# Editing a nanobody against a DUF1801 domain

The target, a DUF1801 domain-containing protein from Microbacteriaceae, offers a surface of strands and glycine-containing loops bordered by a helix. The nanobody covers a pair of tyrosines there, along with nearby charged side chains and exposed backbone.

Target: MNSTKPSTPDQFFAGLPSGAKVALERLRAVIRTAVPEAEEVLGYGIPTYRLAGKPLVSLGAASKHLSLYVMDTAFADTHAERLAGFDASGGAIRFTPAAPLPADLVQWVVEERVRAVTAA

Starting nanobody: QVQLQESGGGLVQPGGSLRLSCAASGSTSPPDFMGWYRQVPGKERELVATINIFGGTEFADSARGRFTISRGNAKNTVYLQMNNLKPEDTAVYYCWSLFMSRSRGPTWGQGTQVTVSS

Structure prediction before any mutation:
């Protein structure tokens, strides 16, 4: 077992560099407020939020950026106007601790995903 | 276009081991996620294991503790080590990969048969 790999969402956040930790914990809070019934798990090895077993979004941290992964790879094309000015493509919205995503954008993304998975 | 090439399936006795390999080609960057699903005829494909570009993993309950997943140095290859195999592990195993920055769904391999039989 690799003791440096997180096995829970709390361990994932605890292992982040300070700037990334603050930035992603802000997103964590927005997601938890927007969909309090969503299950937070370590899916795909990263914090993943699921509603009735279906993934909504995930939070990623790379060496040079952070990501809000939307689990719909058509998302950026479908919502190009709303995402204008953000670094978005496919199902990824990239940002940095210095240029965080607005809370209302994150809330809107999560709500769109809730609508998509409940309309099935 | 990204293509997946799989190898390593076969026939094995219960308790035995197999190692599956899969390589993604057709892109200069590695996929954000790679992994393995499996399918028994008449059933939906089910997750076996995934690994992200940073080495984080997820396993199905049926695989946890018996299977391990890893990526090669360039991160465009994924390996599934399957130990202590059981007859219920018999299935076609499909490699898959996903680039989150592209407006396309996941890419699937052609599948490789794993048969566990006494």
């Amino acid at each position: 077992m690799n003791s440096t790999k997180p096995s829970t969402p709390d361990q994932f956040f605890a292992g982040l560099p300070s700037g990334a930790k603050v930035a992603l914990e802000r997103l964590r809070a927005v997601i938890r407020t927007a969909v309090p019934e969503a299950e937070e798990v370590l899916g795909y090895g990263i914090p993943t939020y699921r509603l009735a077993g279906k993934p909504l979004v995930s939070l990623g941290a790379a060496s040079k950026h952070l990501s809000l992964y939307v689990m719909d790879t058509a998302f950026a094309d479908t919502h190009a106007e709303r995402l204008a000015g953000f670094d978005a493509s496919g199902g990824a919205i990239r940002f940095t601790p210095a240029a965080p995503l607005p809370a209302d954008l994150v809330q809107w993304v999560v709500e769109e995903r809730v609508r998509a998975v409940t309309a099935a | 276009q990204v293509q997946l090439q799989e190898s390593g399936g076969g026939l094995v006795q219960p308790g035995g081991s197999l190692r599956l390999s899969c390589a993604a080609s057709g892109s200069t960057s590695p996929p954000d996620f790679m992994g393995w699903y499996r399918q028994v005829p008449g059933k939906e494909r089910e997750l076996v294991a995934t690994i992200n570009i940073f080495g984080g993993t997820e396993f199905a309950d049926s695989a946890r503790g018996r299977f391990t997943i890893s990526r090669g140095n360039a991160k465009n290859t994924v390996y599934l080590q399957m130990n202590n195999l059981k007859p219920e592990d018999t299935a076609v195993y499909y490699c898959w990969s996903l680039f989150m920055s592209r407006s396309r769904g996941p890419t699937w391999g052609q599948g490789t048969q794993v048969t566990v039989s006494s």

All structures and binding effects here are inferred by computation, and none has been observed. Numbering runs sequentially along each chain, without an antibody numbering scheme.

The binder's CDR1 and CDR2 loops meet the target around Y44, where binder N52 and E58 hydrogen-bond to the backbone and E58 forms a salt bridge with target R50. CDR3 lies across target Y69, T73, D77 and the stretch from S89 to R94. Each variant is built on the running best and compared with it, beginning with the starting design.

## CDR3 and CDR1 around the target's tyrosines

Variant 1 changes M to F at position 100 and R to I at position 104. Binder M100 packs against target Y69, T73 and G91 and pairs its backbone with G91 and A92, while R104's backbone bonds to T73. The edits are predicted to destabilize the complex greatly, leaving no reliable binding pose. A rigid ring may not fit where flexible methionine does, though either edit could be responsible.

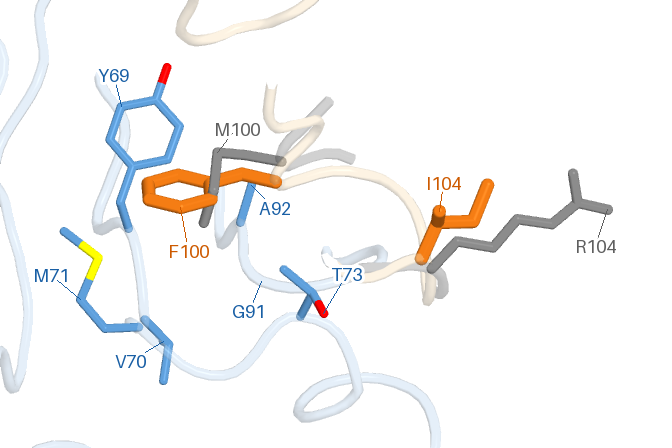
Binder M to F at 100 and R to I at 104 near target Y69, T73 and G91, with old side chains gray, new ones orange and target residues blue. Throughout, dashed lines are the polar contacts of just the one model drawn; some don't hold up in repeat predictions, and the text doesn't count them.

Variant 2 makes D to R at position 32 and S to R at position 101. Binder D32 hydrogen-bonds to target Y69, and S101 to target R94 and, through its backbone, S89. Strong destabilization is predicted, with no trustworthy placement. Arginine at 101 would plausibly crowd and repel the target's R94.

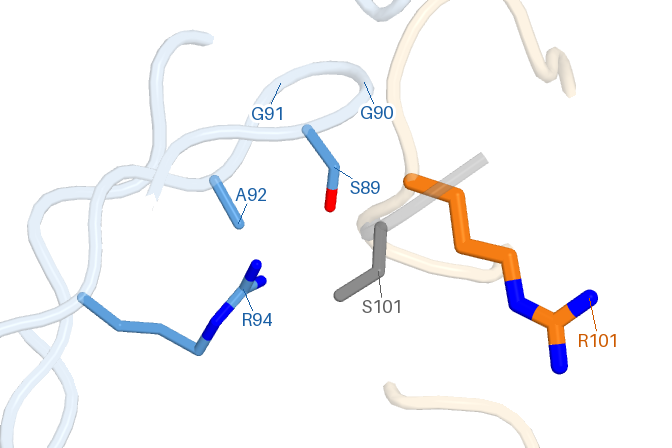
S to R at 101, overlaid on the earlier pose near target S89 and R94.

Variant 3 pairs F to T at position 33 with S to G at position 103. Binder F33 rests on target Y44 and I46, and S103 hydrogen-bonds to D77 in the target's helix. The complex is predicted to be far less stable, and its geometry becomes uncertain. Threonine offers less nonpolar surface and glycine has no hydroxyl, so both contacts may suffer.

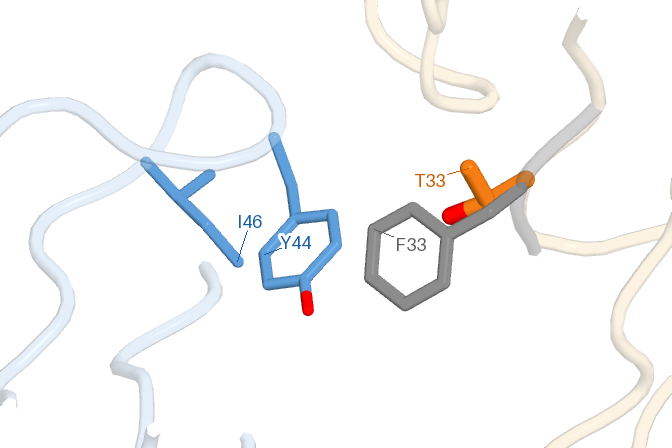
F to T at 33, overlaid on the earlier pose beside target Y44 and I46.

Variant 4 revisits those contacts with F to Y at position 33 and S to N at position 103, adding G to T at position 56, which grazes target Y44 and G45. This is predicted to destabilize the complex severely. No dependable pose emerges to show whether even these modest additions cause crowding.

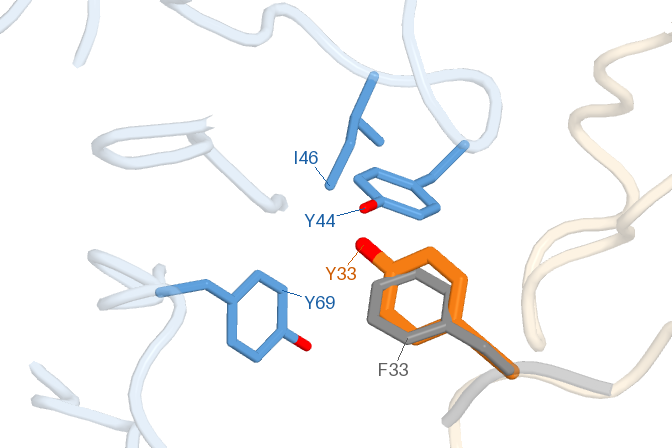
F to Y at 33, overlaid on the earlier pose near target Y44, I46 and Y69.

In variant 5, the edits are S to A at position 101, the partner of target S89 and R94, and G to Y at position 105, which brushes target T73. The prediction is a large loss of stability, without a settled pose. Alanine cannot make serine's side-chain bond, and tyrosine may be too bulky for 105.

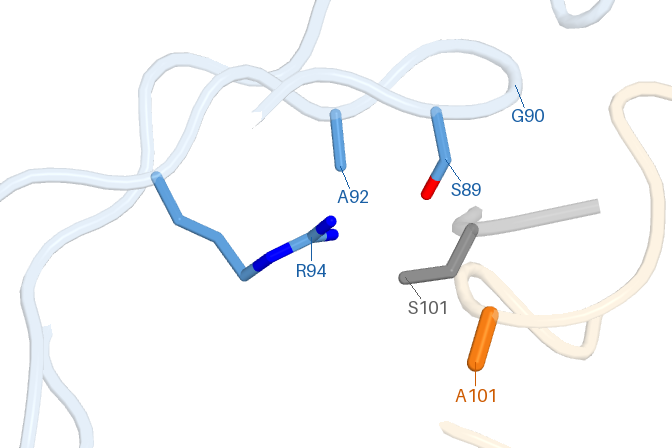
S to A at 101, overlaid on the earlier pose near target S89 and R94.

## CDR2 and the edges of the site

Variant 6 combines G to D at position 55, in slight contact with target K5, and S to Y at position 103, which bonds to target D77. Together they are predicted to destabilize the complex sharply, and no convincing pose results. Aspartate could in principle attract the lysine, but tyrosine's hydroxyl may overshoot D77.

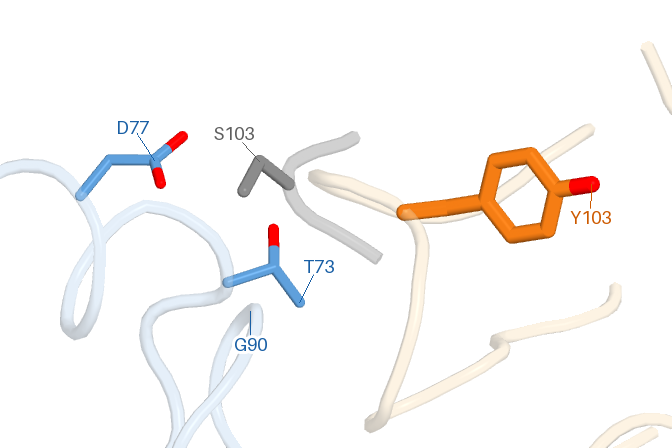
S to Y at 103, overlaid on the earlier pose near target T73 and D77.

Variant 7 tries F to Y at position 33, against target Y44 and I46, with R to K at position 102, which skims target T73 and G90. Predicted stability falls steeply, and the binder cannot be placed reliably. Both Y33 variants fare badly, hinting that a hydroxyl is unwelcome in this nonpolar contact, although neither isolates it.

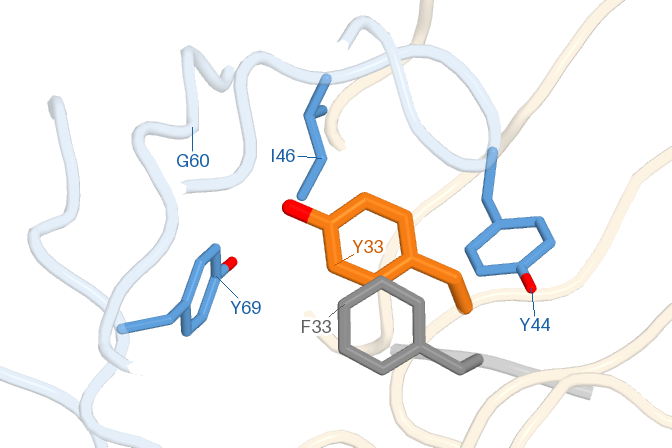
F to Y at 33 near target Y44, I46 and Y69.

Variant 8 makes F to L at position 54 and S to Q at position 103. Binder F54 lies against target A61 and A62, while S103 bonds to target D77. The pair is predicted to be strongly destabilizing and yields no credible pose. Glutamine may be poorly shaped for serine's bond, but leucine's share is unknown.

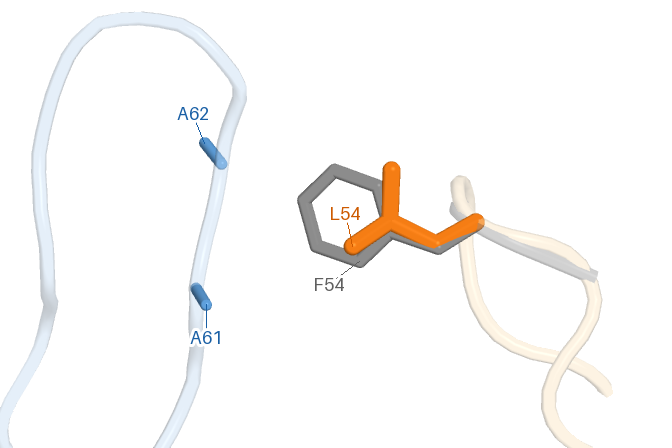
F to L at 54, overlaid on the earlier pose beside target A61 and A62.

Variant 9 brings D to E at position 32, L to Y at position 98 and S to A at position 101. The old residues respectively bond to target Y69, graze T73, and bond to S89 and R94. The complex is predicted to be heavily destabilized, with its pose unresolved. Displaced or missing polar groups could explain this, as could the added ring.

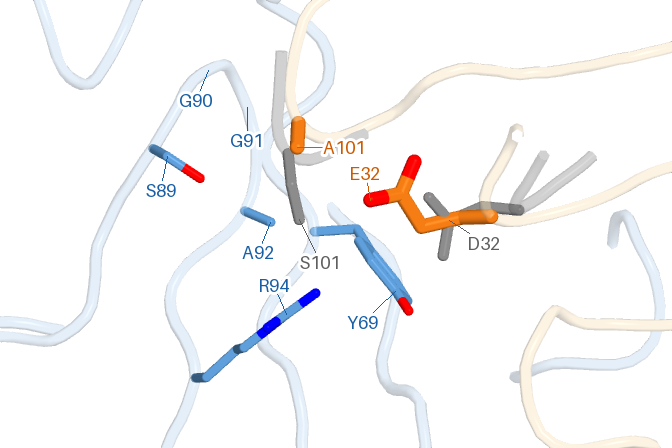
S to A at 101 and D to E at 32, near target Y69, S89 and R94.

Variant 10 introduces G to Y at position 56, M to F at position 100 and R to D at position 102. Binder G56 and R102 touch the target lightly, whereas M100 nestles against target Y69, T73 and G91. Major destabilization is predicted, with no clear binding arrangement. Phenylalanine at 100 is again a suspect, though never tested alone.

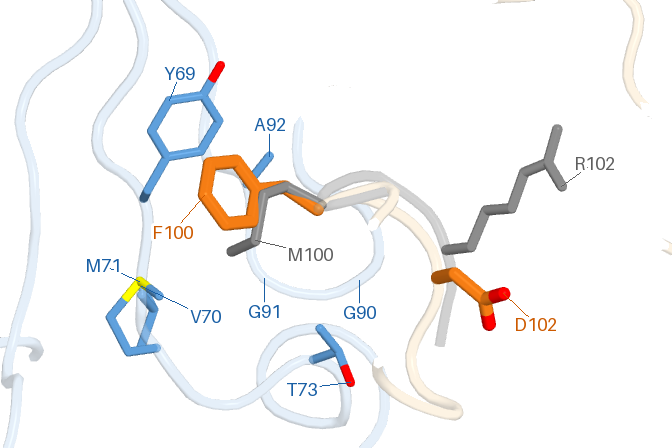
M to F at 100 and R to D at 102, overlaid on the earlier pose near target Y69, T73 and G90.

## The Y44 loop and the S89 loop

Variant 11 changes F to M at position 33, on target Y44 and I46, and T to L at position 57, which just reaches target G45. These edits are predicted to destabilize the complex greatly, leaving the pose in doubt. Methionine is nonpolar but may be a poor substitute for a flat ring.

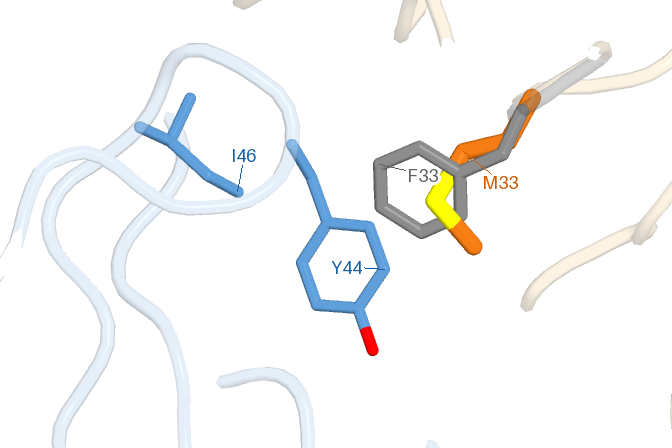
F to M at 33, overlaid on the earlier pose beside target Y44 and I46.

Variant 12 makes T to I at position 50 and S to D at position 101. Binder T50 only brushes target Y44, and S101 bonds to target S89 and R94. The edits are predicted to stabilize the complex greatly, and both enter the running best. Binder I50 now packs against target Y44, and M100 gains contact with target M71. D101 keeps the backbone bond to S89 but loses the bond to R94, with no salt bridge appearing. Better nonpolar packing is a plausible reason, though the edits cannot be credited separately.

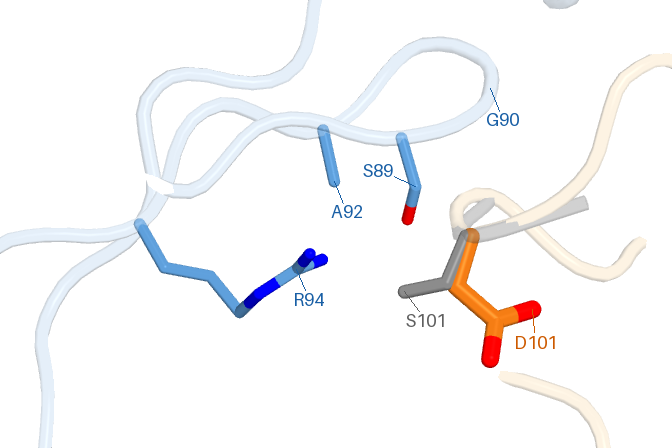
S to D at 101 near target S89, G90 and R94.

Variant 13 combines G to V at position 56, R to D at position 102 and S to D at position 103. Binder G56 grazes target Y44 and G45, R102 grazes T73, S89 and G90, and S103 bonds to D77. A large destabilization is predicted, and no reliable pose remains. The resulting run of aspartates from 101 to 103 may repel the target's D77.

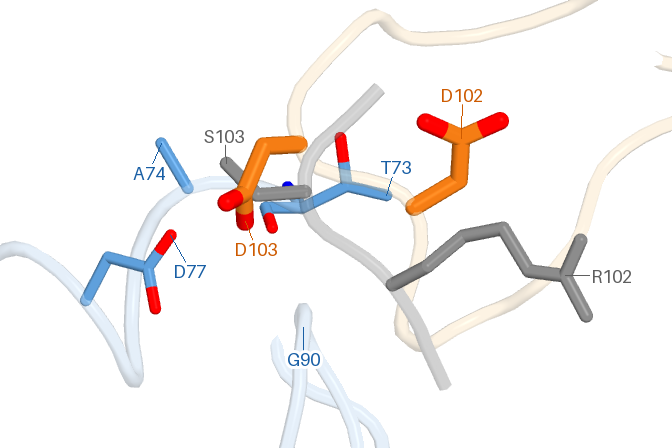
S to D at 103 and R to D at 102, overlaid on the earlier pose near target T73 and D77.

## Around T73 and across the interface

Variant 14 makes G to K at position 55, lightly touching target K5, and R to N at position 104, whose backbone bonds to target T73. This is predicted to stabilize the complex, and both edits are carried forward. Binder K55 bonds through its backbone to target K5. N104 now only grazes T73, whose bond passes to the backbone of binder G105. Small shifts in the loops may account for the gain.

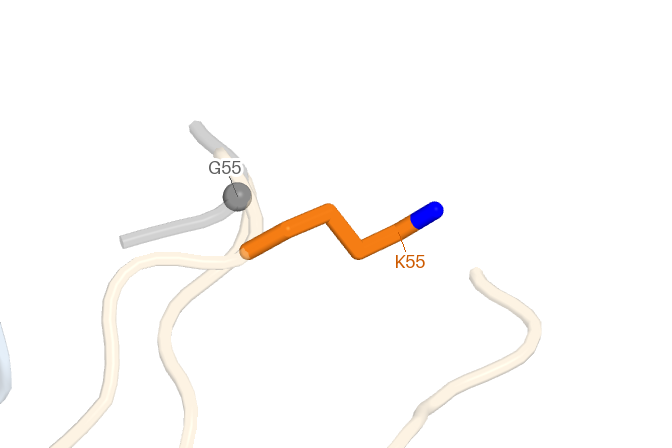
G to K at 55, with no target residue close enough to be drawn.

Variant 15 makes D to H at position 101 and S to H at position 103, the partners of target S89 and D77 respectively. The complex is predicted to be destabilized, so the running best stands. Binder H103 keeps the D77 bond and packs against target A74 and D77, but H101 loses the backbone bond to S89, and the T73 bond returns from G105 to N104. A loosened hold at S89 may outweigh the added packing.

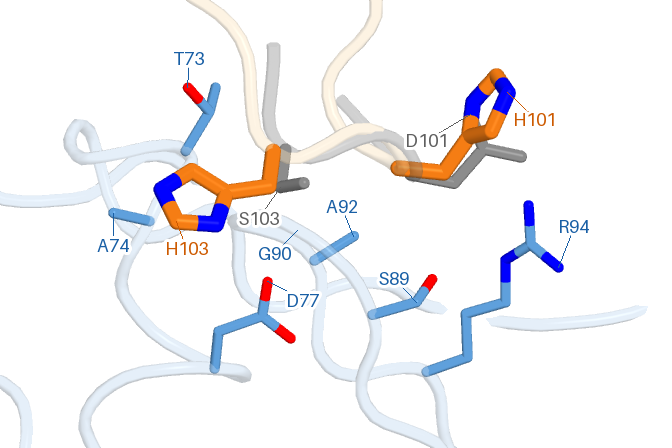
D to H at 101 and S to H at 103 near target A74, D77 and S89.

Variant 16 joins F to L at position 54, L to M at position 98 and P to K at position 106. Binder F54 rests on target A62, L98 skims target T73, and P106 has no lasting contact. Stabilization is predicted, and all these edits join the running best. M98 packs against T73, perhaps through its longer reach, while L54 only brushes target K5 and A61 and K106 makes no lasting contact. Leucine at 54, also present in variant 8, is thus tolerated in this setting.

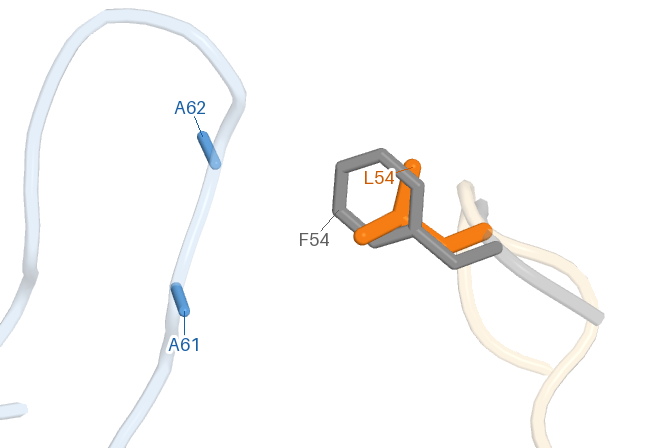
F to L at 54 beside target A61 and A62.

Variant 17 makes F to V at position 33, N to I at position 52 and W to F at position 96. Binder F33 packs against target Y44, I46 and Y69, N52 bonds to the Y44 backbone, and W96 leans on Y44. The edits are predicted to destabilize the complex severely, with no dependable pose. Smaller side chains and the loss of an amide probably weaken the hold on Y44 from several sides.

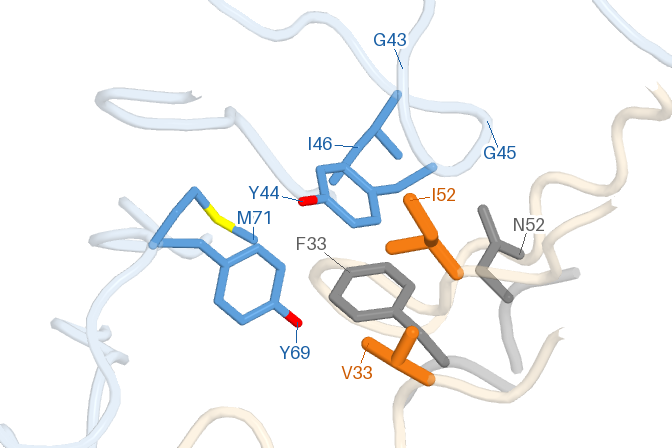
F to V at 33 and N to I at 52, overlaid on the earlier pose near target Y44, I46 and Y69.

## What the target asks of a binder

The overall best is variant 16, which carries I50, L54, K55, M98, D101, N104 and K106. It is predicted to form a far more stable complex than the starting design, with a confidently modelled interface.

Final nanobody: QVQLQESGGGLVQPGGSLRLSCAASGSTSPPDFMGWYRQVPGKERELVAIINILKGTEFADSARGRFTISRGNAKNTVYLQMNNLKPEDTAVYYCWSMFMDRSNGKTWGQGTQVTVSS

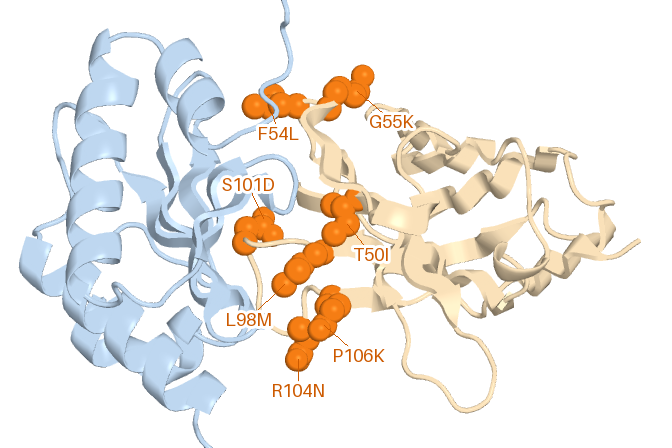
The final complex, with the target pale blue, the binder pale orange and side chains that differ from the start as orange spheres.

The predictions favor surrounding target Y44 with nonpolar side chains, here binder F33, I50 and W96, while polar N52 and E58 bond to its backbone and acidic E58 pairs with target R50. In CDR3, they favor flexible methionines: M98 against target T73, and M100 against Y69, M71 and G91, with its backbone paired to G91 and A92. The loop is also held by backbone bonds from D101 to target S89 and G105 to target T73, and by the small hydroxyl side chain of S103 at target D77.

The predictions disfavor replacing binder F33, G56 or S103, placing a ring at 100, and bringing like charges toward target D77 or R94. Because every variant combines edits, these are patterns rather than proven effects of single residues.